A threonine sits in the middle of the site, exposed on a helix among serines and arginines. It belongs to the target, small ribosomal subunit protein bS20 from Bdellovibrionales. All structures and binding effects described here were computed, not measured.

The target sequence: MANHKSAAKRARQSIRKTAVNNARKSTVKTAEKKLVKAIEAKDLKALPELLKNFSSQVMKAAKTGVIKKETASRKISRLSTRASATK

The starting binder, a nanobody: QVQLQESGGGLVQPGGSLRLSCAASGFTSSRSVISWVRQAPGEGREWVSFINPSLGFIYYADSVKGRFTIARDNVKNTLYLLMDSLKSDDTAVYYCAKEVARSRYGTEEYWGQGTQVTVSS

Predicted starting complex, target first:
């Protein structure tokens, strides 16, 4: 049986890990919103950098298990393809 | 109707190499991207690699970076996937998939039949 100190340590570590995962999800959502806005606004000059940043953020989230790899790779492909329609 | 045909799959030992080809027939547009997608038994699909030349964007899944190289031959309208240092985890059916941007808001997808890649000792 874990003593009181060990249980408290595990609880604090769980809270910190949850906060990190939520921050990664929020960062991905923010990057995605910027990219989608640029696609819809036909902001051709911003698209390559925004796509690169979104891809980096969603790949980091997939690597740590915050987002499924299939979801991450599919979003990258779909948004890259939609960005081509701005031309 | 868009037709996509993969070839080049087979049985290979770990550490070996293969080159996959995807030939497109039918409608082809500058608003489309052709990708390599793989699916291992019991797993979801993974977009492995694609190239979007109009945006200067090349994508590789982290699992294949440094080992796989995508190349496009615009004259032949053919997409290649050069696979080196193959591992058992690369065993999957490899599809080429065409995504067509009908608008800034959505895409349509077309899929080939797939080619089996098996990496085993």
């Amino acid at each position: 049986m874990a003593n009181h100190k060990s249980a408290a340590k595990r609880a604090r570590q769980s809270i910190r890990k949850t906060a990190v995962n939520n921050a990664r999800k929020s960062t991905v959502k923010t990057a995605e919103k910027k990219l989608v806005k640029a696609i819809e606004a036909k902001d051709l000059k911003a698209l390559p950098e925004l796509l690169k940043n979104f891809s980096s953020q969603v790949m980091k989230a997939a690597k740590t298990g915050v987002i499924k790899k299939e979801t991450a790779s599919r979003k990258i492909s779909r948004l890259s393809t939609r960005a081509s329609a701005t031309k | 109707q868009v037709q996509l045909q993969e070839s080049g799959g087979g049985l290979v030992q770990p550490g070996g190499s293969l080159r996959l080809s995807c030939a497109a027939s039918g409608f082809t547009s500058s608003r489309s991207v052709i990708s390599w997608v793989r699916q291992a038994p019991g797993e979801g699909r993974e977009w492995v690699s694609f190239i979007n030349p109009s945006l200067g964007f090349i994508y590789y899944a982290d699992s294949v970076k440094g080992r796989f190289t995508i190349a496009r031959d615009n004259v032949k309208n053919t997409l290649y996937l050069l696979m080196d240092s193959l591992k058992s985890d690369d065993t999957a059916v490899y599809y080429c998939a065409k995504e067509v941007a009908r608008s800034r808001y959505g895409t349509e997808e077309y899929w080939g039949q797939g080619t089996q890649v098996t990496v085993s000792s």

Numbering is sequential along each chain, not by an antibody scheme. That threonine, target T81, lay against the binder's CDR1 and CDR3, while CDR2 and framework W47 covered neighbouring turns of the helix. Each round mutated the best binder so far, the baseline.

Round 1 tried S54E in CDR2, where the serine touched target K87 and made a backbone hydrogen bond to it. The predicted verdict was neutral, and serine stayed. Glutamate added a salt bridge to that lysine, perhaps too exposed to be worth much.

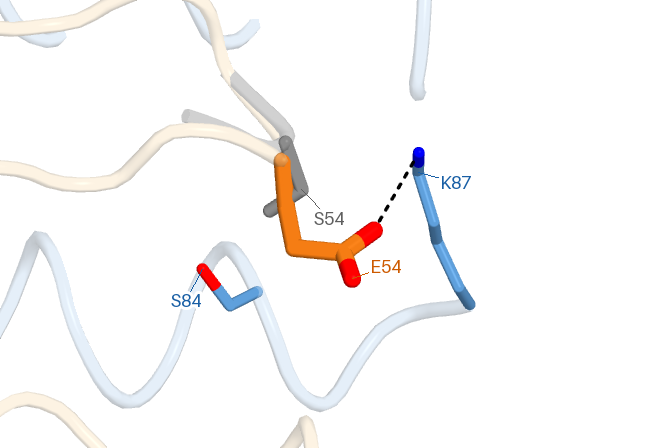
S54E beside target S84 and K87, with the old side chain gray, the new one orange and target residues blue. Dashes in these pictures mark polar contacts in a single prediction; the text counts only contacts that most of the models share.

Round 2 combined A101F and R104L in CDR3. The alanine touched target T81; the arginine reached target I39, E40, K42 and R82. Modelled engagement was comparable to the baseline, so neither was kept. Phenylalanine reached target R82 and A85 while leucine found no lasting partner, so a gain and a loss may have cancelled.

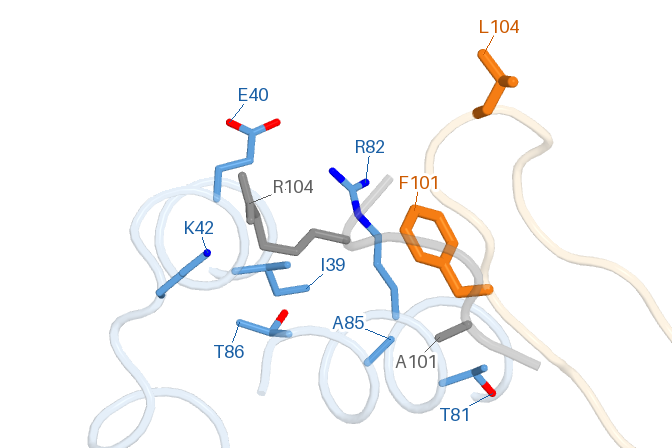
A101F and R104L with target I39, E40, K42, T81, R82 and A85.

Round 3 made L55T in CDR2, where leucine rested on target A83. The variant probably lost predicted affinity and was dropped. It had no reliable pose, though a shorter, more polar side chain might cover that alanine poorly.

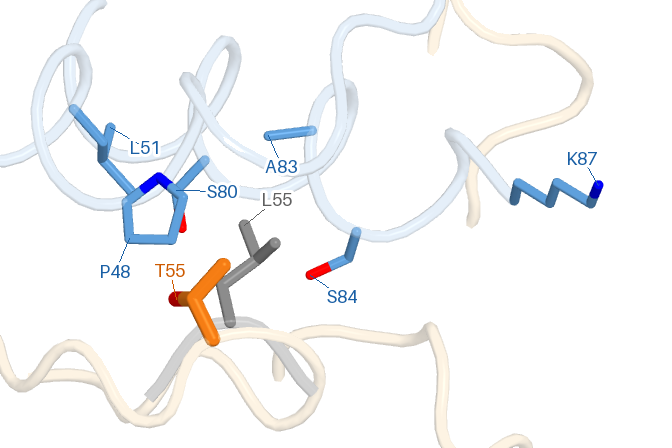
L55T near target L51, A83 and S84.

Round 4 put V33W in CDR1, at a valine touching target T81. The nanobody was predicted to bind worse and could not be placed with confidence. An indole may be too large this close to the helix.

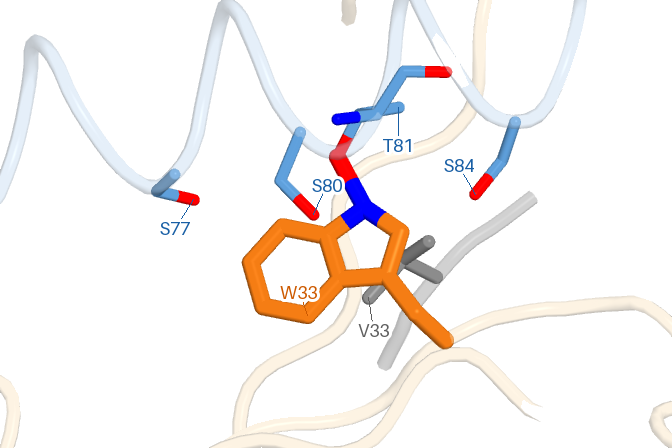
V33W facing target S77, S80, T81 and S84.

Round 5 paired F50Y in CDR2 with E109D in CDR3. The ring lay across target I76, S77 and S80, and the glutamate formed a salt bridge with target R78. Grafting both onto the baseline greatly loosened its modelled grip. No dependable pose emerged; a buried hydroxyl or a shortened acid could have been responsible.

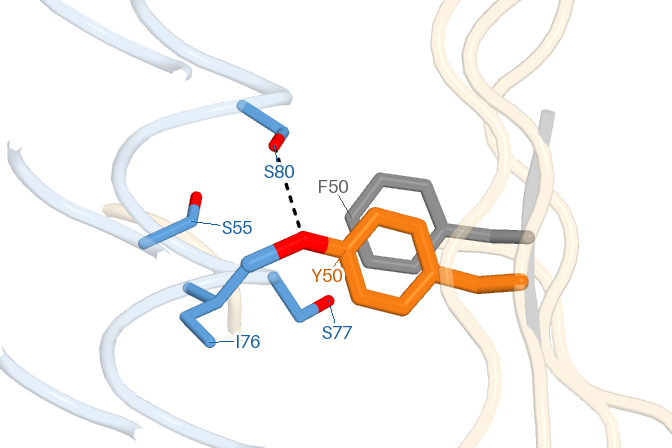
F50Y with target S55, I76, S77 and S80.

Round 6 tried S30Q in CDR1 and T107I in CDR3. The serine grazed target S84, and the threonine touched target T81. The computed verdict was a gain, and both entered the baseline. Glutamine made no steady contact, but isoleucine spanned target R78 and T81. Nonpolar packing along the arginine's stem is a plausible explanation, although this round did not separate the mutations.

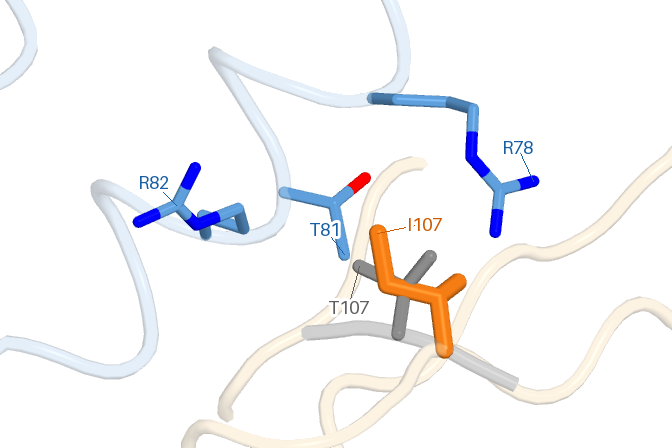
T107I beside target R78, T81 and R82.

Round 7 combined Y59F in CDR2 with E109D. The tyrosine touched target I76, and the glutamate now bridged target R74 and R78. Predicted engagement fell below the baseline. Phenylalanine met target M59 and I76, but aspartate held only R78, and binder V33 lost its contacts. The acid's shorter reach was a likely cost, though the missing hydroxyl may also have mattered.

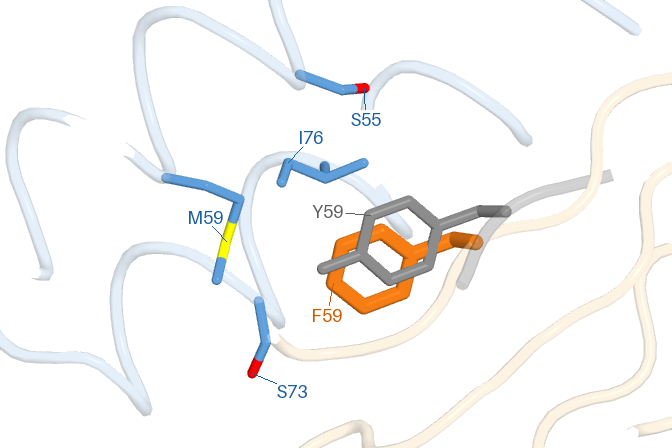
Y59F among target S55, M59, S73 and I76.

Round 8 made R104I, at an arginine with no stable contact in this baseline. The variant gained predicted affinity and was carried forward. Isoleucine settled against target I39, E40 and A85, with a backbone hydrogen bond to R82, and binder Y105 engaged target E40. This partly nonpolar patch seemed to suit an uncharged side chain. Leucine had not settled there in round 2, so shape or loop context probably counted too.

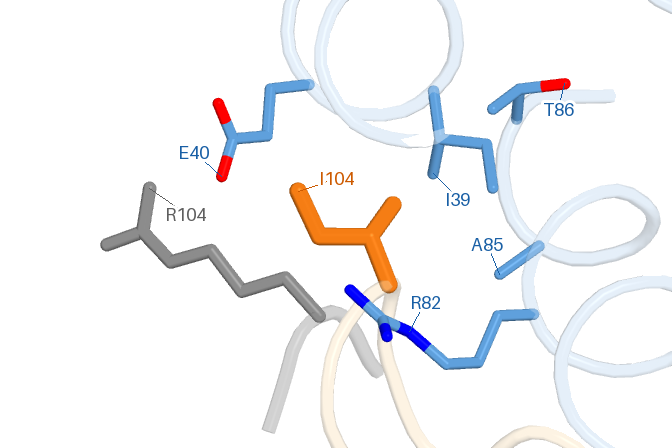
R104I with target I39, E40, R82 and A85, the old binder superposed on the new pose.

Round 9 tried I104R and I107H, replacing the isoleucine on that patch and the one now covering target R78, T81 and R82. Together they made the nanobody bind far worse in the prediction. Arginine again found no firm partner, and histidine kept only target R78, suggesting that two nonpolar anchors had been weakened.

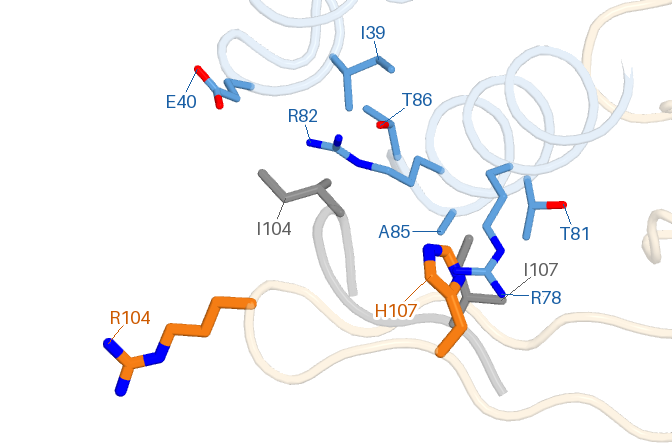
I104R and I107H with target I39, E40, R78, T81 and R82.

Round 10 paired I107T with E109Y, changing the same cover over target R78, T81 and R82 and the salt bridges to R74 and R78. The baseline's computed grip loosened sharply. Without a trustworthy pose, lost packing and lost charge pairing remained only likely causes.

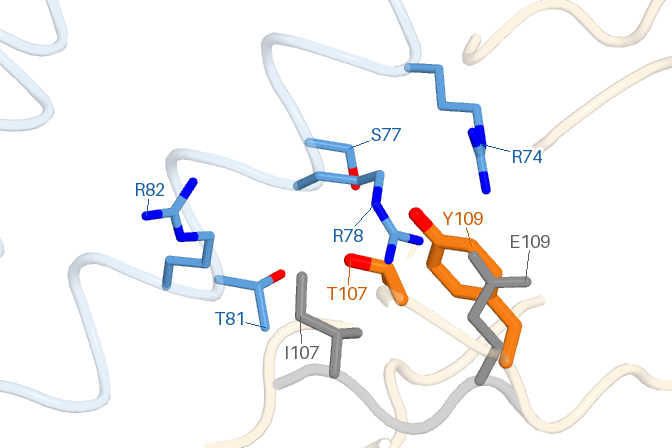
I107T and E109Y near target R74, R78, T81 and R82, the variant superposed on the earlier pose.

Round 11 combined S32L, at a CDR1 serine brushing target S84, with I107Y, at the isoleucine over target R78, T81 and R82. The predicted verdict was a large loss. Leucine made no lasting contact, tyrosine retained only target R78, and binder V33 came off the helix. The ring may have been too bulky to sit as isoleucine did.

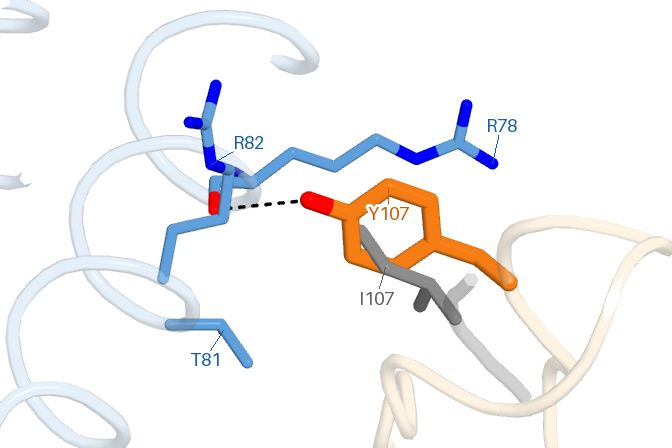
I107Y with target R78, T81 and R82, the old binder superposed on the new pose.

Round 12 tried S32Y and L55R, whose original residues skimmed target S84 and rested on target A83, respectively. Modelled engagement was greatly reduced, and the pose was uncertain. Arginine might be unwelcome on a nonpolar spot of a basic protein, but the tyrosine could also have contributed.

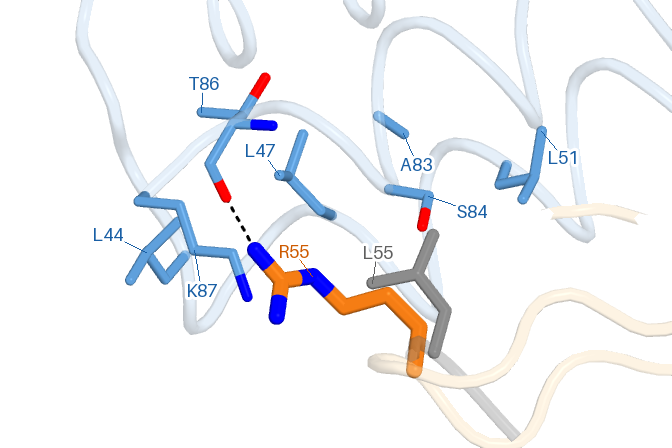
L55R near target L47, L51, A83 and K87.

Round 13 combined S54G with E99Y in CDR3. The serine had a backbone bond to target K87; the glutamate hydrogen-bonded to target S77 and T81 and touched R78. The variant was predicted to lose much affinity. Glycine preserved the backbone bond, whereas tyrosine touched target R78 and T81 without either hydrogen bond, making it the likelier cause.

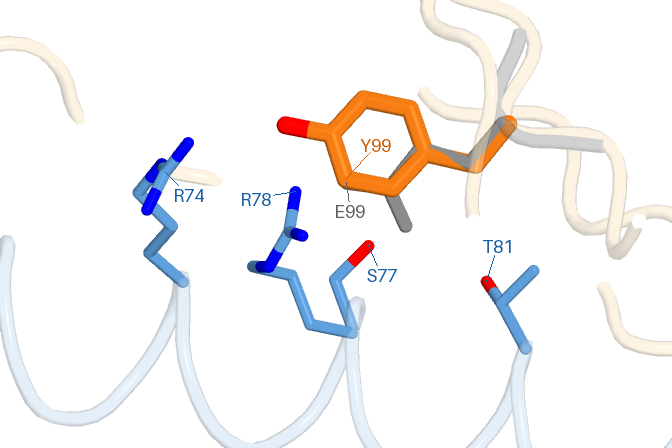
E99Y facing target R74, S77, R78 and T81.

Round 14 made I107E alone, again at the residue covering target R78, T81 and R82. The nanobody was expected to bind far worse. Glutamate formed a salt bridge with target R78 but gave up the other two, and binder R31 and V33 lost packing. Nonpolar coverage apparently mattered more here than complementary charge.

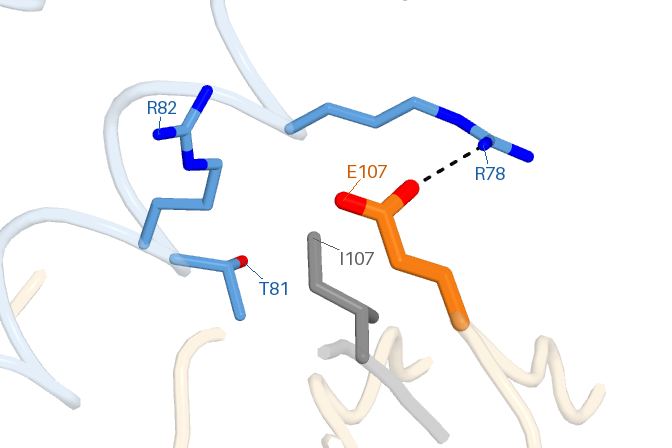
I107E beside target R78, T81 and R82.

Round 15 paired F57Y, at a CDR2 ring touching target L51, with E109G, at the acid bridging target R74 and R78. Adding both greatly weakened the baseline's predicted hold. Tyrosine gained a hydrogen bond to target S55, but glycine lost both salt bridges, which probably outweighed it.

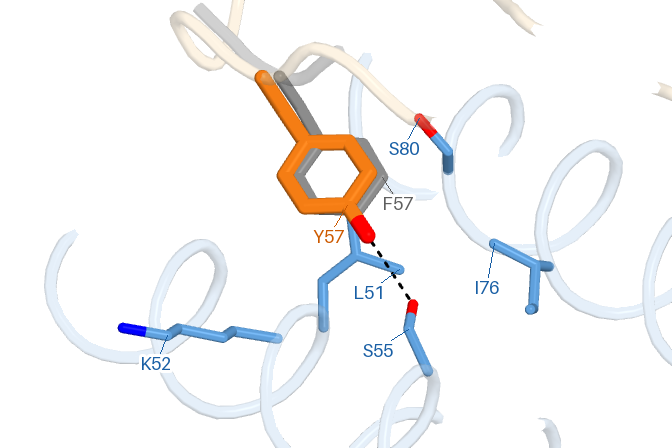
F57Y among target L51, K52, S55 and I76.

Round 16 tried F50V and G106T. The phenylalanine covered target I76, S77 and S80; the CDR3 glycine had no regular partner. The computed verdict was a gain, and both were kept. Valine touched only target S77 and threonine made no steady contact, yet binder F57 gained target S55 and I76, and binder S54 bonded to target S84. A smaller residue may have let CDR2 settle, or threonine may have stiffened CDR3.

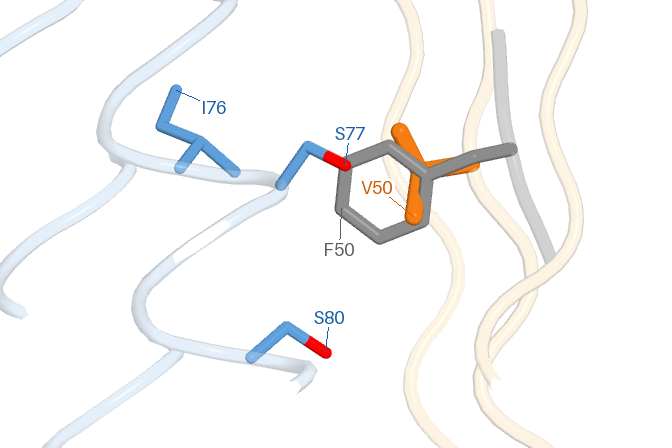
F50V facing target I76, S77 and S80.

Round 17 made I104Y, where isoleucine lay against target I39, E40 and A85. Predicted engagement was comparable, so isoleucine stayed. Tyrosine leaned on target I39 and R82 and preserved the backbone bond to R82, suggesting room for more than one shape.

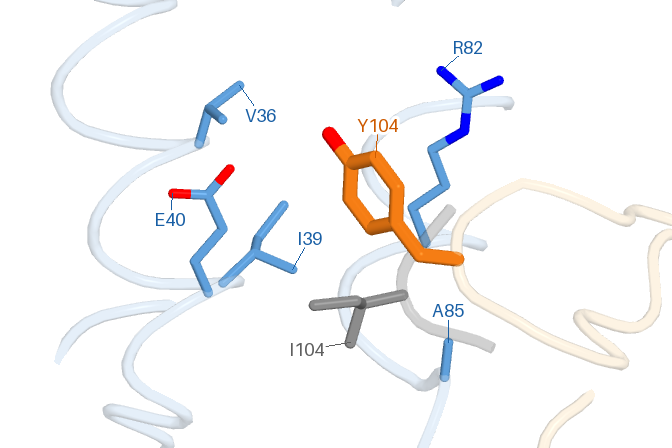
I104Y with target V36, I39, E40, R82 and A85.

Round 18 tried V33H, at the valine touching target S80 and T81. The variant roughly kept the baseline's predicted affinity and was not adopted. Histidine hydrogen-bonded to both residues and to the backbone of target S77, perhaps only repaying the cost of burying a polar ring.

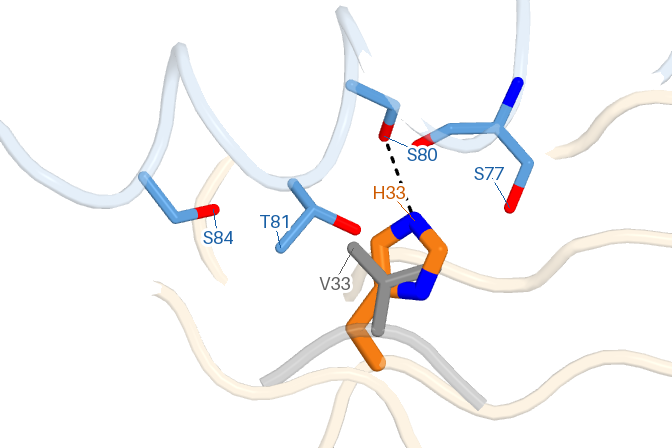
V33H beside target S77, S80, T81 and S84.

Round 19 combined N52T and S54E in CDR2. The asparagine hydrogen-bonded to target S80 and S84; the serine bonded to target S84 and touched K87. The pair made modelled binding far worse. The pose shifted, threonine merely grazed target S77 and S80, and glutamate had no stable partner. Since S54E had been neutral on an earlier baseline, losing the asparagine was the likelier cause.

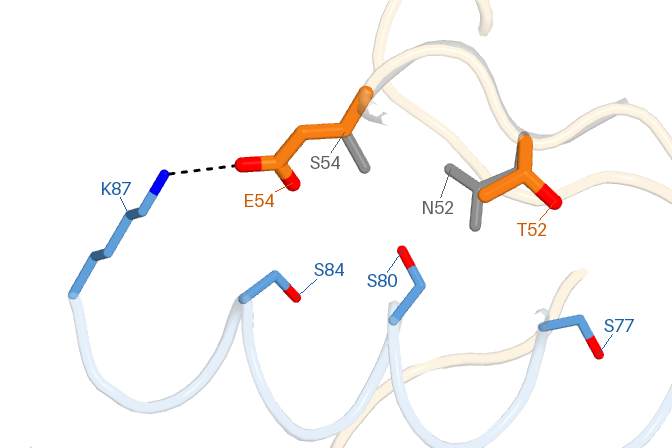
N52T and S54E with target S77, S80, S84 and K87, the old binder superposed on the new pose.

The best design was therefore that of round 16, carrying S30Q, F50V, R104I, G106T and T107I. It was predicted to bind far better than the start, with a confidently modelled interface.

Its sequence: QVQLQESGGGLVQPGGSLRLSCAASGFTSQRSVISWVRQAPGEGREWVSVINPSLGFIYYADSVKGRFTIARDNVKNTLYLLMDSLKSDDTAVYYCAKEVARSIYTIEEYWGQGTQVTVSS

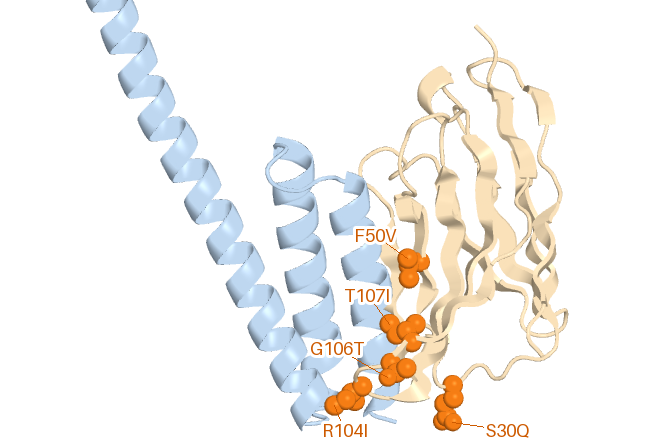
The final complex, with the target pale blue, the binder pale orange and side chains that differ from the start as orange spheres.

Against this target, the predictions favored hydrogen bonds along the helix with nonpolar packing beside them. Binder W47, N52 and E99 supplied bonds to target S73, S77, S80, T81 and S84, while binder E109 had the charge and reach for target R74 and R78. Binder position 107 did best with isoleucine over target R78, T81 and R82, and position 104 with isoleucine or tyrosine against target I39. In CDR2, the favored design kept L55, F57 and Y59 for packing and had a small valine at 50, tested only alongside G106T.

The predictions argued against tryptophan at binder position 33 and glutamate at 107. Mostly through paired mutations, they also discouraged rings at 107, polar residues at 55, and replacing N52, E99 or E109. An added salt bridge or hydrogen bond was not enough by itself to improve predicted binding, least of all when it displaced nonpolar packing.